# Designing a nanobody against a GNAT family acetyltransferase

The target is an acetyltransferase (GNAT) family protein from Actinomadura madurae.

Target sequence: MSPASPHFCFVADADGGPVGFVTGMVGPIGLFENRAGRIEDLFVLPAHRRRGLATELVDAAVAELGRRGVVVYNVEVPHDWRAGLAFWRRRRHWKQDAVVFSRYD

Starting nanobody, numbered sequentially along the chain: QVQLQESGGGLVQAGGSLRLSCAASRSIGGNSRVNWYRQPPGMQRELVATINSRGDTDYADSVKGRFTISRDRARNTVYLQMNSLKPEDTGVYYCNALVLSFPERVIREYWGQGTQVTVSS

Backbone model:
């Protein structure tokens, strides 16, 4: 089936069950309309980290976004999440471009 | 399903070399990351070397410059060339694969049974 939804998910299975996942989407981000892609969630259970699972999940998500024709790839990383910042700062081709301010009320 | 079989372990004198092999039961080269781990006696299993589907590699600091991971896609086999071996390299070496099943959008983890490497002084 062709991927009609702008969203996607990849799951990592290990030790008989799901231990991580990545989600993403294609959609309008600023002036890029539907040619921008975003990785929304990336999670690997602590006991399964440092095995390359997060990298493989990200690689799968990037490949999927590429197949959908995106020209820009984004991820938002909480500013106080040191492990996440370290992970993304080590990824080649990714750089810290912007700051996001949120309002929840 | 993927089965992984390690081979090439054994007893070797310090300063010597060994080549470990990890053979996969079917082709996984285009959609996989393969890792070598080792478990020294009485210690936790630790990552030694890794190679992704594009051929990019990385190594634990303790083995950089001495160990080389490589991939033979035609034979569905990943190798770990271990040179300048030291007694502290002694342990059980495990092959581990993270394989993407693209239709299902699932990455699955597989382990081999392990192969013993003993480096005598």
């Amino acid at each position: 089936m062709s991927p009609a939804s702008p969203h996607f998910c990849f799951v990592a299975d290990a030790d008989g069950g799901p231990v991580g996942f990545v989600t993403g989407m294609v959609g309008p981000i600023g002036l890029f309309e539907n040619r921008a892609g975003r990785i929304e969630d990336l999670f690997v259970l602590p006991a399964h980290r440092r095995r390359g699972l997060a990298t493989e999940l990200v690689d799968a998500a990037v490949a999927e976004l590429g197949r959908r024709g995106v020209v820009v790839y984004n991820v938002e990383v909480p500013h106080d999440w040191r492990a996440g910042l370290a992970f993304w700062r080590r990824r080649r081709h990714w750089k810290q471009d912007a700051v996001v301010f949120s309002r929840y009320d | 399903q993927v089965q992984l079989q390690e081979s090439g372990g054994g007893l070797v004198q310090a300063g010597g070399s060994l080549r470990l092999s990890c053979a996969a039961s079917r082709s996984i080269g285009g959609n996989s990351r393969v890792n070598w781990y080792r478990q020294p006696p009485g210690m936790q299993r630790e990552l030694v070397a890794t190679i992704n589907s594009r051929g990019d590699t990385d190594y634990a600091d303790s083995v950089k410059g001495r160990f080389t991971i490589s991939r033979d896609r035609a034979r569905n086999t990943v190798y770990l060339q271990m040179n300048s071996l030291k007694p502290e390299d002694t342990g059980v070496y495990y092959c581990n694969a993270l394989v993407l099943s693209f239709p299902e959008r699932v990455i699955r983890e597989y382990w081999g049974q392990g192969t013993q490497v003993t480096v005598s002084s």

All structures and outcomes here are computed predictions about the interface, not measurements.

## Candidate 1

Problem: What does L98Y, in the nanobody's CDR3, do to the starting design?

Solution: The modelled interaction gets stronger, and this becomes the working design. Leucine lay against target G52, L53 and E56, whereas tyrosine lies against R51 and L53. Its broad ring may suit the long arginine side chain, outweighing the loss of binder N35's hydrogen bond to the target's R51 backbone.

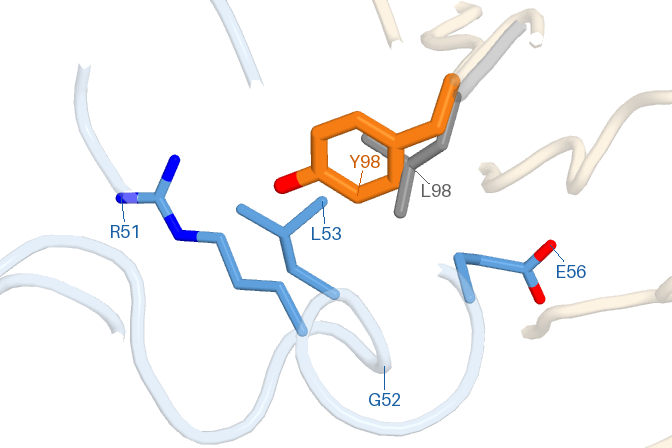
L98Y near target R51, G52, L53 and E56, with the old side chain gray, the new one orange and target residues blue. Dashes in these pictures mark polar contacts in a single prediction; the description keeps to bonds found in a majority of the models.

## Candidate 2

Problem: How does N52P, in CDR2, fare?

Solution: It is predicted to boost binding and is kept. Both residues only graze target E56, but neighboring binder S53 gains backbone and side-chain hydrogen bonds to E56, while binder R54 loses its salt bridge with target D59. Proline may help indirectly by restraining the loop.

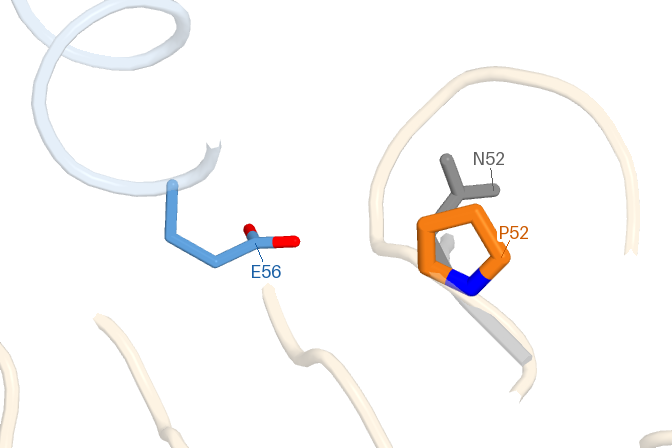
N52P beside target E56.

## Candidate 3

Problem: What follows from R108Y in CDR3?

Solution: Predicted binding is about the same, so the working design stands. Arginine's salt bridge with target D13 gives way to tyrosine resting against that residue, apparently an even trade.

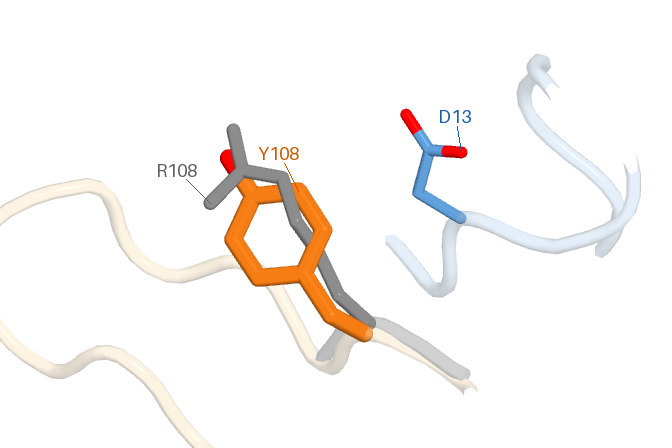
R108Y beside target D13.

## Candidate 4

Problem: What happens with P52R in CDR2?

Solution: The modelled interaction gets far weaker, and proline stays. Proline lightly brushed target E56; with arginine, the complex cannot be placed reliably. Although opposite in charge to E56, arginine may be too bulky here or may change the loop's shape.

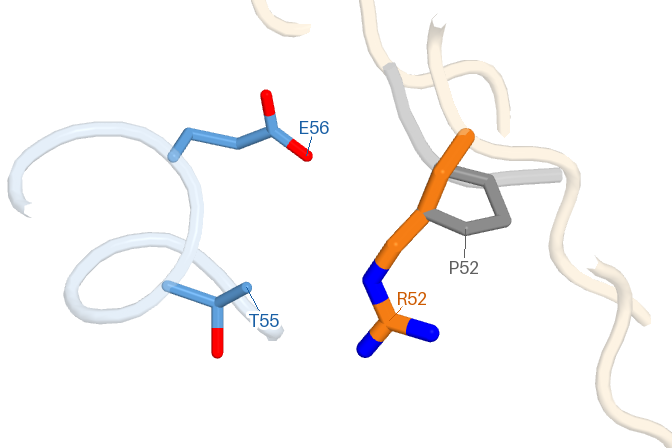
P52R laid onto the earlier design's pose, with target T55 and E56.

## Candidate 5

Problem: How does the design respond to R33Y in CDR1?

Solution: This edit is predicted to diminish binding sharply and is dropped. Arginine lay against target G52 and E56, hydrogen bonding to the G52 backbone and forming a salt bridge with E56. Tyrosine cannot supply that charge, which may be why no dependable binding arrangement emerges.

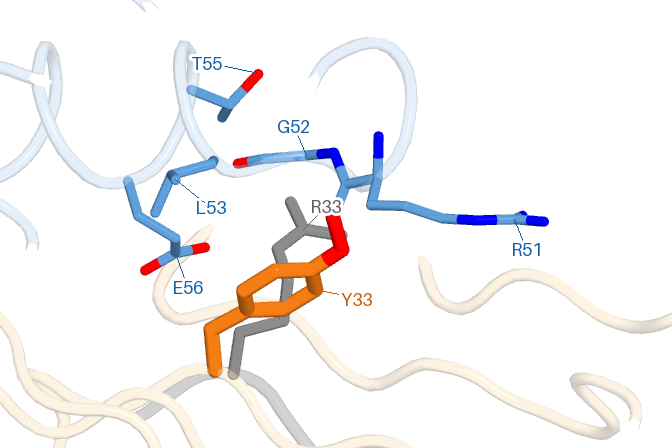
R33Y near target R51, G52, L53, T55 and E56.

## Candidate 6

Problem: What is the effect of L100V in CDR3?

Solution: The modelled interaction holds roughly steady, and leucine is retained. The shorter valine only skims target F10 and A60, which leucine contacted more fully. Binder F102 picks up contacts with target A60 and A63, perhaps compensating.

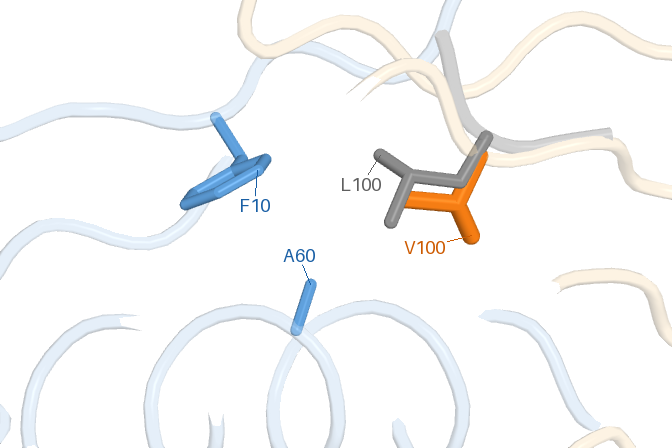
L100V beside target F10 and A60.

## Candidate 7

Problem: What does N96S, at the base of CDR3, do?

Solution: Predicted binding gets stronger, and serine joins the working design. Asparagine grazed target R51, while serine makes no consistent target contact. Binder N35 regains its hydrogen bond to the target's R51 backbone, so the smaller residue may give its neighbors room to settle.

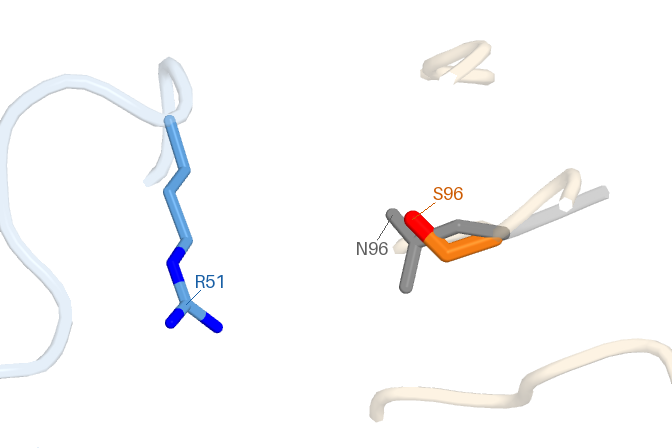
N96S near target R51.

## Candidate 8

Problem: With serine now at binder position 96, how does R108Y fare?

Solution: Again there is little predicted change, and arginine stays. Here arginine only brushes target D13, and tyrosine sits more fully against it. That extra contact brings no evident benefit.

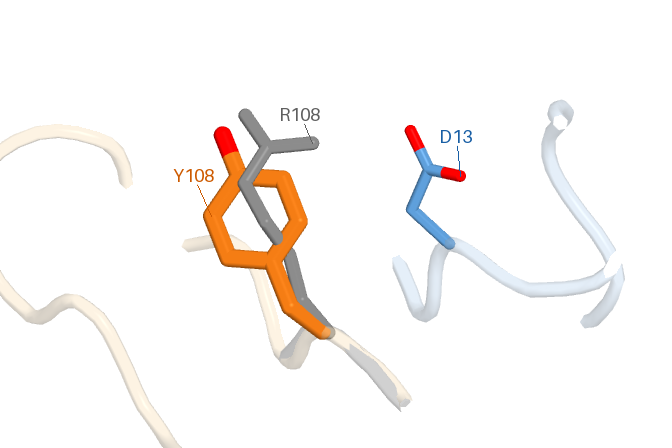
R108Y beside target D13.

## Candidate 9

Problem: What comes of R33N in CDR1?

Solution: The modelled interaction gets weaker, so the edit is set aside. Asparagine still touches target G52 and E56, but loses the E56 salt bridge and hydrogen bonds to the backbone of R51 instead of G52.

Elsewhere, binder Y37 and S53 gain hydrogen bonds to target R51 and D59 respectively, and binder Y98 reaches target E56. Binder L100 loses contact with target A60, and binder E109 loses its salt bridge with target R51. The new contacts seem not to make up for the lost charge pairs.

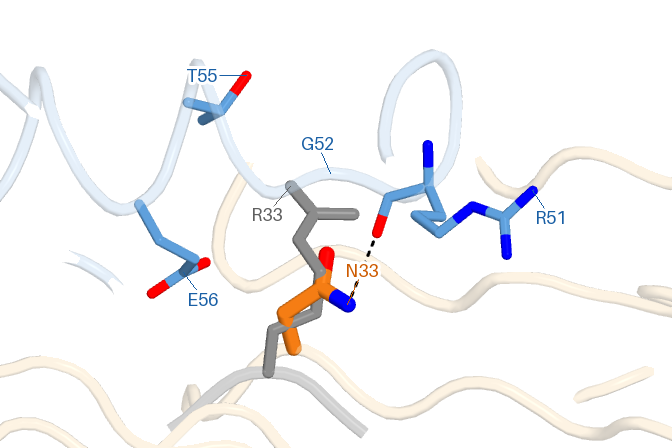
R33N near target R51, G52, T55 and E56.

## Candidate 10

Problem: How does R108D, in CDR3, affect the working design?

Solution: Predicted binding falls steeply, and the edit is rejected. Where arginine grazed target D13, aspartate sets one negative charge near another. Since neutral tyrosine was tolerated, repulsion is a likelier cause than the loss of arginine.

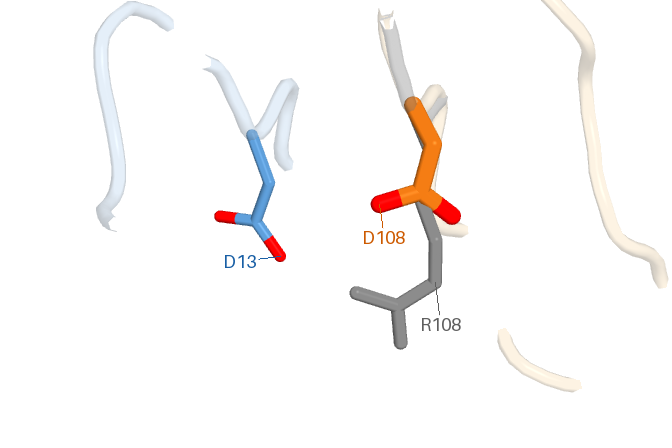
R108D beside target D13.

## Candidate 11

Problem: What does D56P do in CDR2?

Solution: It leaves the modelled interaction essentially level and is not carried forward. Aspartate formed a salt bridge with target R92, whereas proline has no lasting target contact. That bridge appears to contribute little.

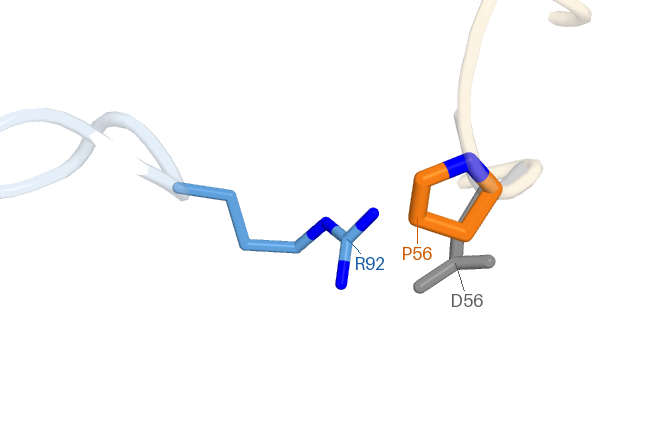
D56P near target R92.

## Candidate 12

Problem: What is the result of I107T in CDR3?

Solution: The edit is predicted to diminish binding greatly, so isoleucine stays. Its backbone hydrogen bonded to the backbone of target V11 and D13, while its side chain nestled against A12, E56 and L57. With threonine, the prediction finds no trustworthy placement. A smaller, polar side chain probably fills this largely hydrophobic spot poorly.

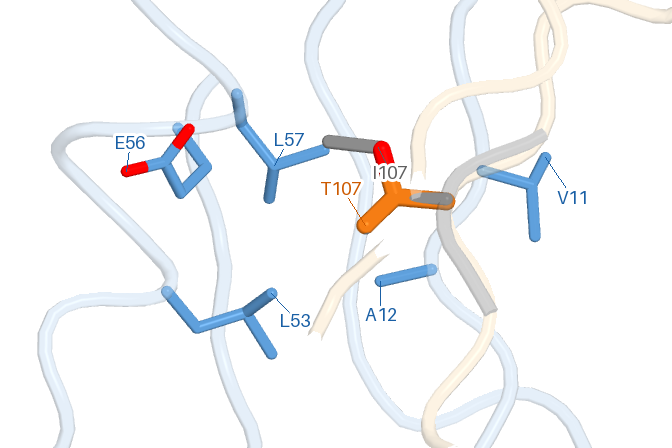
I107T among target V11, A12, L53, E56 and L57.

## Candidate 13

Problem: How does P103E, in CDR3, turn out?

Solution: The modelled interaction gets stronger, and glutamate enters the working design. Neither residue makes a stable target contact, but binder F102 gains contact with target A63, and binder V106 with target D13. Removing proline may let the loop adjust, though the contacts do not establish the cause.

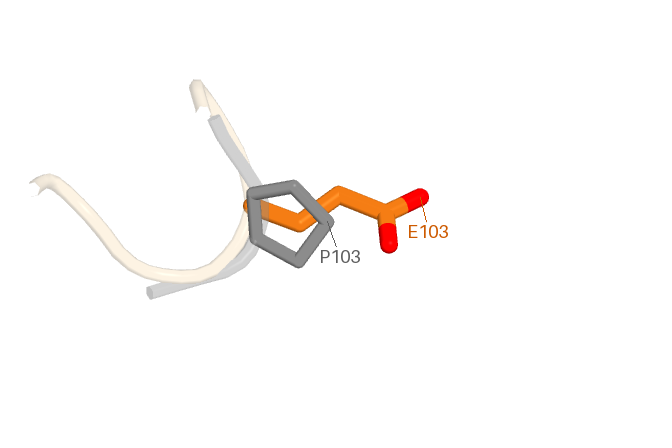
P103E, with no target residue close enough to be drawn.

## Candidate 14

Problem: What follows from R105V in CDR3?

Solution: Predicted binding weakens, and arginine is retained. Valine preserves the contact with target F10 and the backbone hydrogen bond with V11, but loses the salt bridge with E64. Binder F102 also loses touch with target E64. Arginine's pairing with E64 seems worth its closeness to the positive target residues R67 and R68.

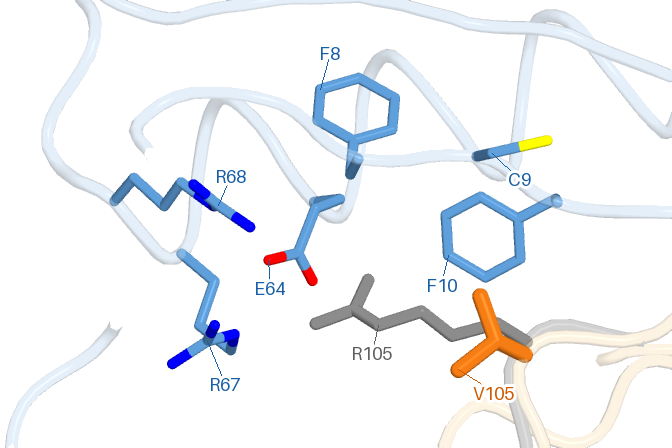
R105V near target F8, C9, F10, E64, R67 and R68.

## Candidate 15

Problem: What happens with I107W in CDR3?

Solution: The modelled interaction becomes much weaker, and the edit is discarded. Isoleucine fitted against target A12, E56 and L57, with backbone bonds to V11 and D13; tryptophan yields no reliable complex. It is hydrophobic but probably too large. Together with threonine, it suggests that both size and polarity matter here.

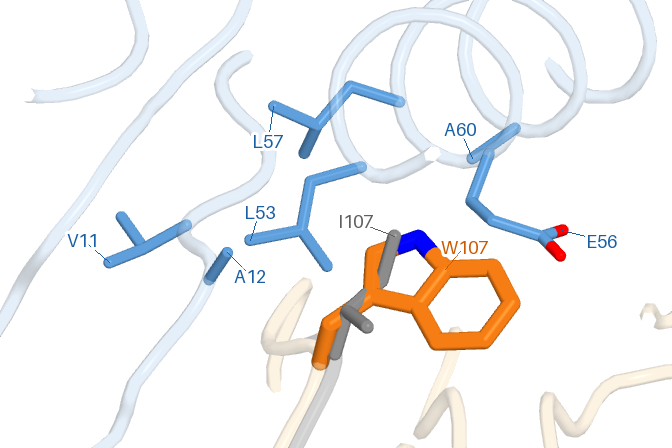
I107W among target V11, A12, L53, E56, L57 and A60.

## Candidate 16

Problem: How does Y98D, in CDR3, compare with the working design?

Solution: It is predicted to diminish binding severely, so tyrosine stays. Aspartate keeps the contact with target L53 but loses R51, and binder N35's hydrogen bond to that residue's backbone disappears. Tyrosine, leucine and aspartate together suggest that this site favors a broad, mostly nonpolar surface over a negative charge, despite the nearby arginine.

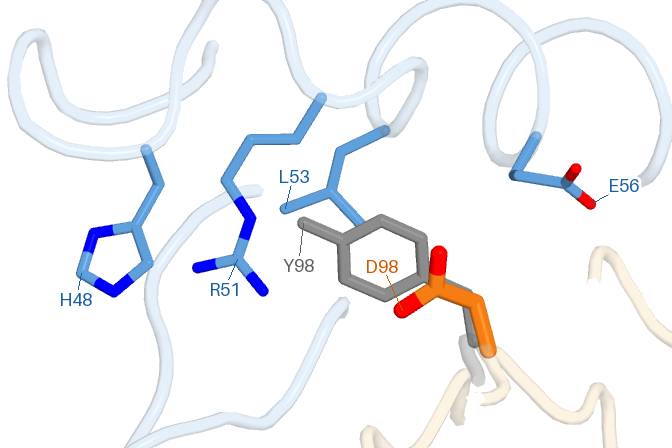
Y98D near target H48, R51, L53 and E56.

## Candidate 17

Problem: What does R33M do in CDR1?

Solution: The modelled interaction gets far weaker, leaving the working design unchanged. Methionine touches target R51, G52 and E56, but lacks arginine's hydrogen bond to G52 and salt bridge with E56. Binder N35 and Y98 lose their contacts with target R51, and binder V106 with target D13. All three replacements at this position remove the positive charge, which suggests that it matters alongside polar bonding.

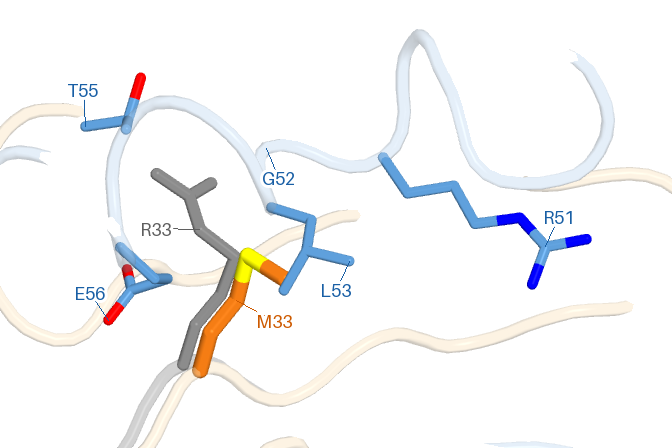
R33M near target R51, G52, L53, T55 and E56.

## What this target wants from a binder

The best design is candidate 13, carrying N52P, N96S, L98Y and P103E. Its interface is confidently modelled, and its predicted binding is far stronger than the starting nanobody's.

Final sequence: QVQLQESGGGLVQAGGSLRLSCAASRSIGGNSRVNWYRQPPGMQRELVATIPSRGDTDYADSVKGRFTISRDRARNTVYLQMNSLKPEDTGVYYCSAYVLSFEERVIREYWGQGTQVTVSS

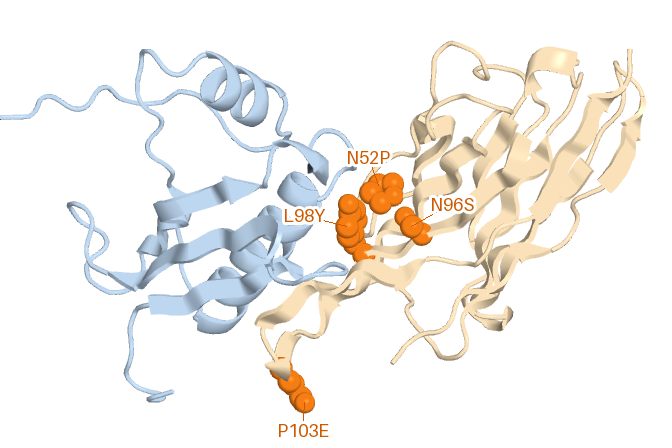
The whole final complex, with the target pale blue, the binder pale orange and side chains that differ from the start as orange spheres.

The predictions favor a CDR3 that runs along the target's strand, with binder R105, I107 and E109 making backbone hydrogen bonds to target V11 and D13. Binder position 107 suits a medium-sized hydrophobic side chain, isoleucine, against target A12, E56 and L57. Binder L100 and F102 cover target F10 and the adjacent helix, with valine tolerated at 100.

They also favor arginine at binder positions 33 and 105, paired with target E56 and E64 respectively, and tyrosine at 98 against target R51 and L53. Proline at binder position 52, serine at 96 and glutamate at 103 seem to help through other residues' contacts. The salt bridges from binder positions 56 and 108 appear dispensable.

The predictions argue against removing either key arginine, placing aspartate at binder position 98 or 108, putting arginine at 52, or making 107 either small and polar or very bulky.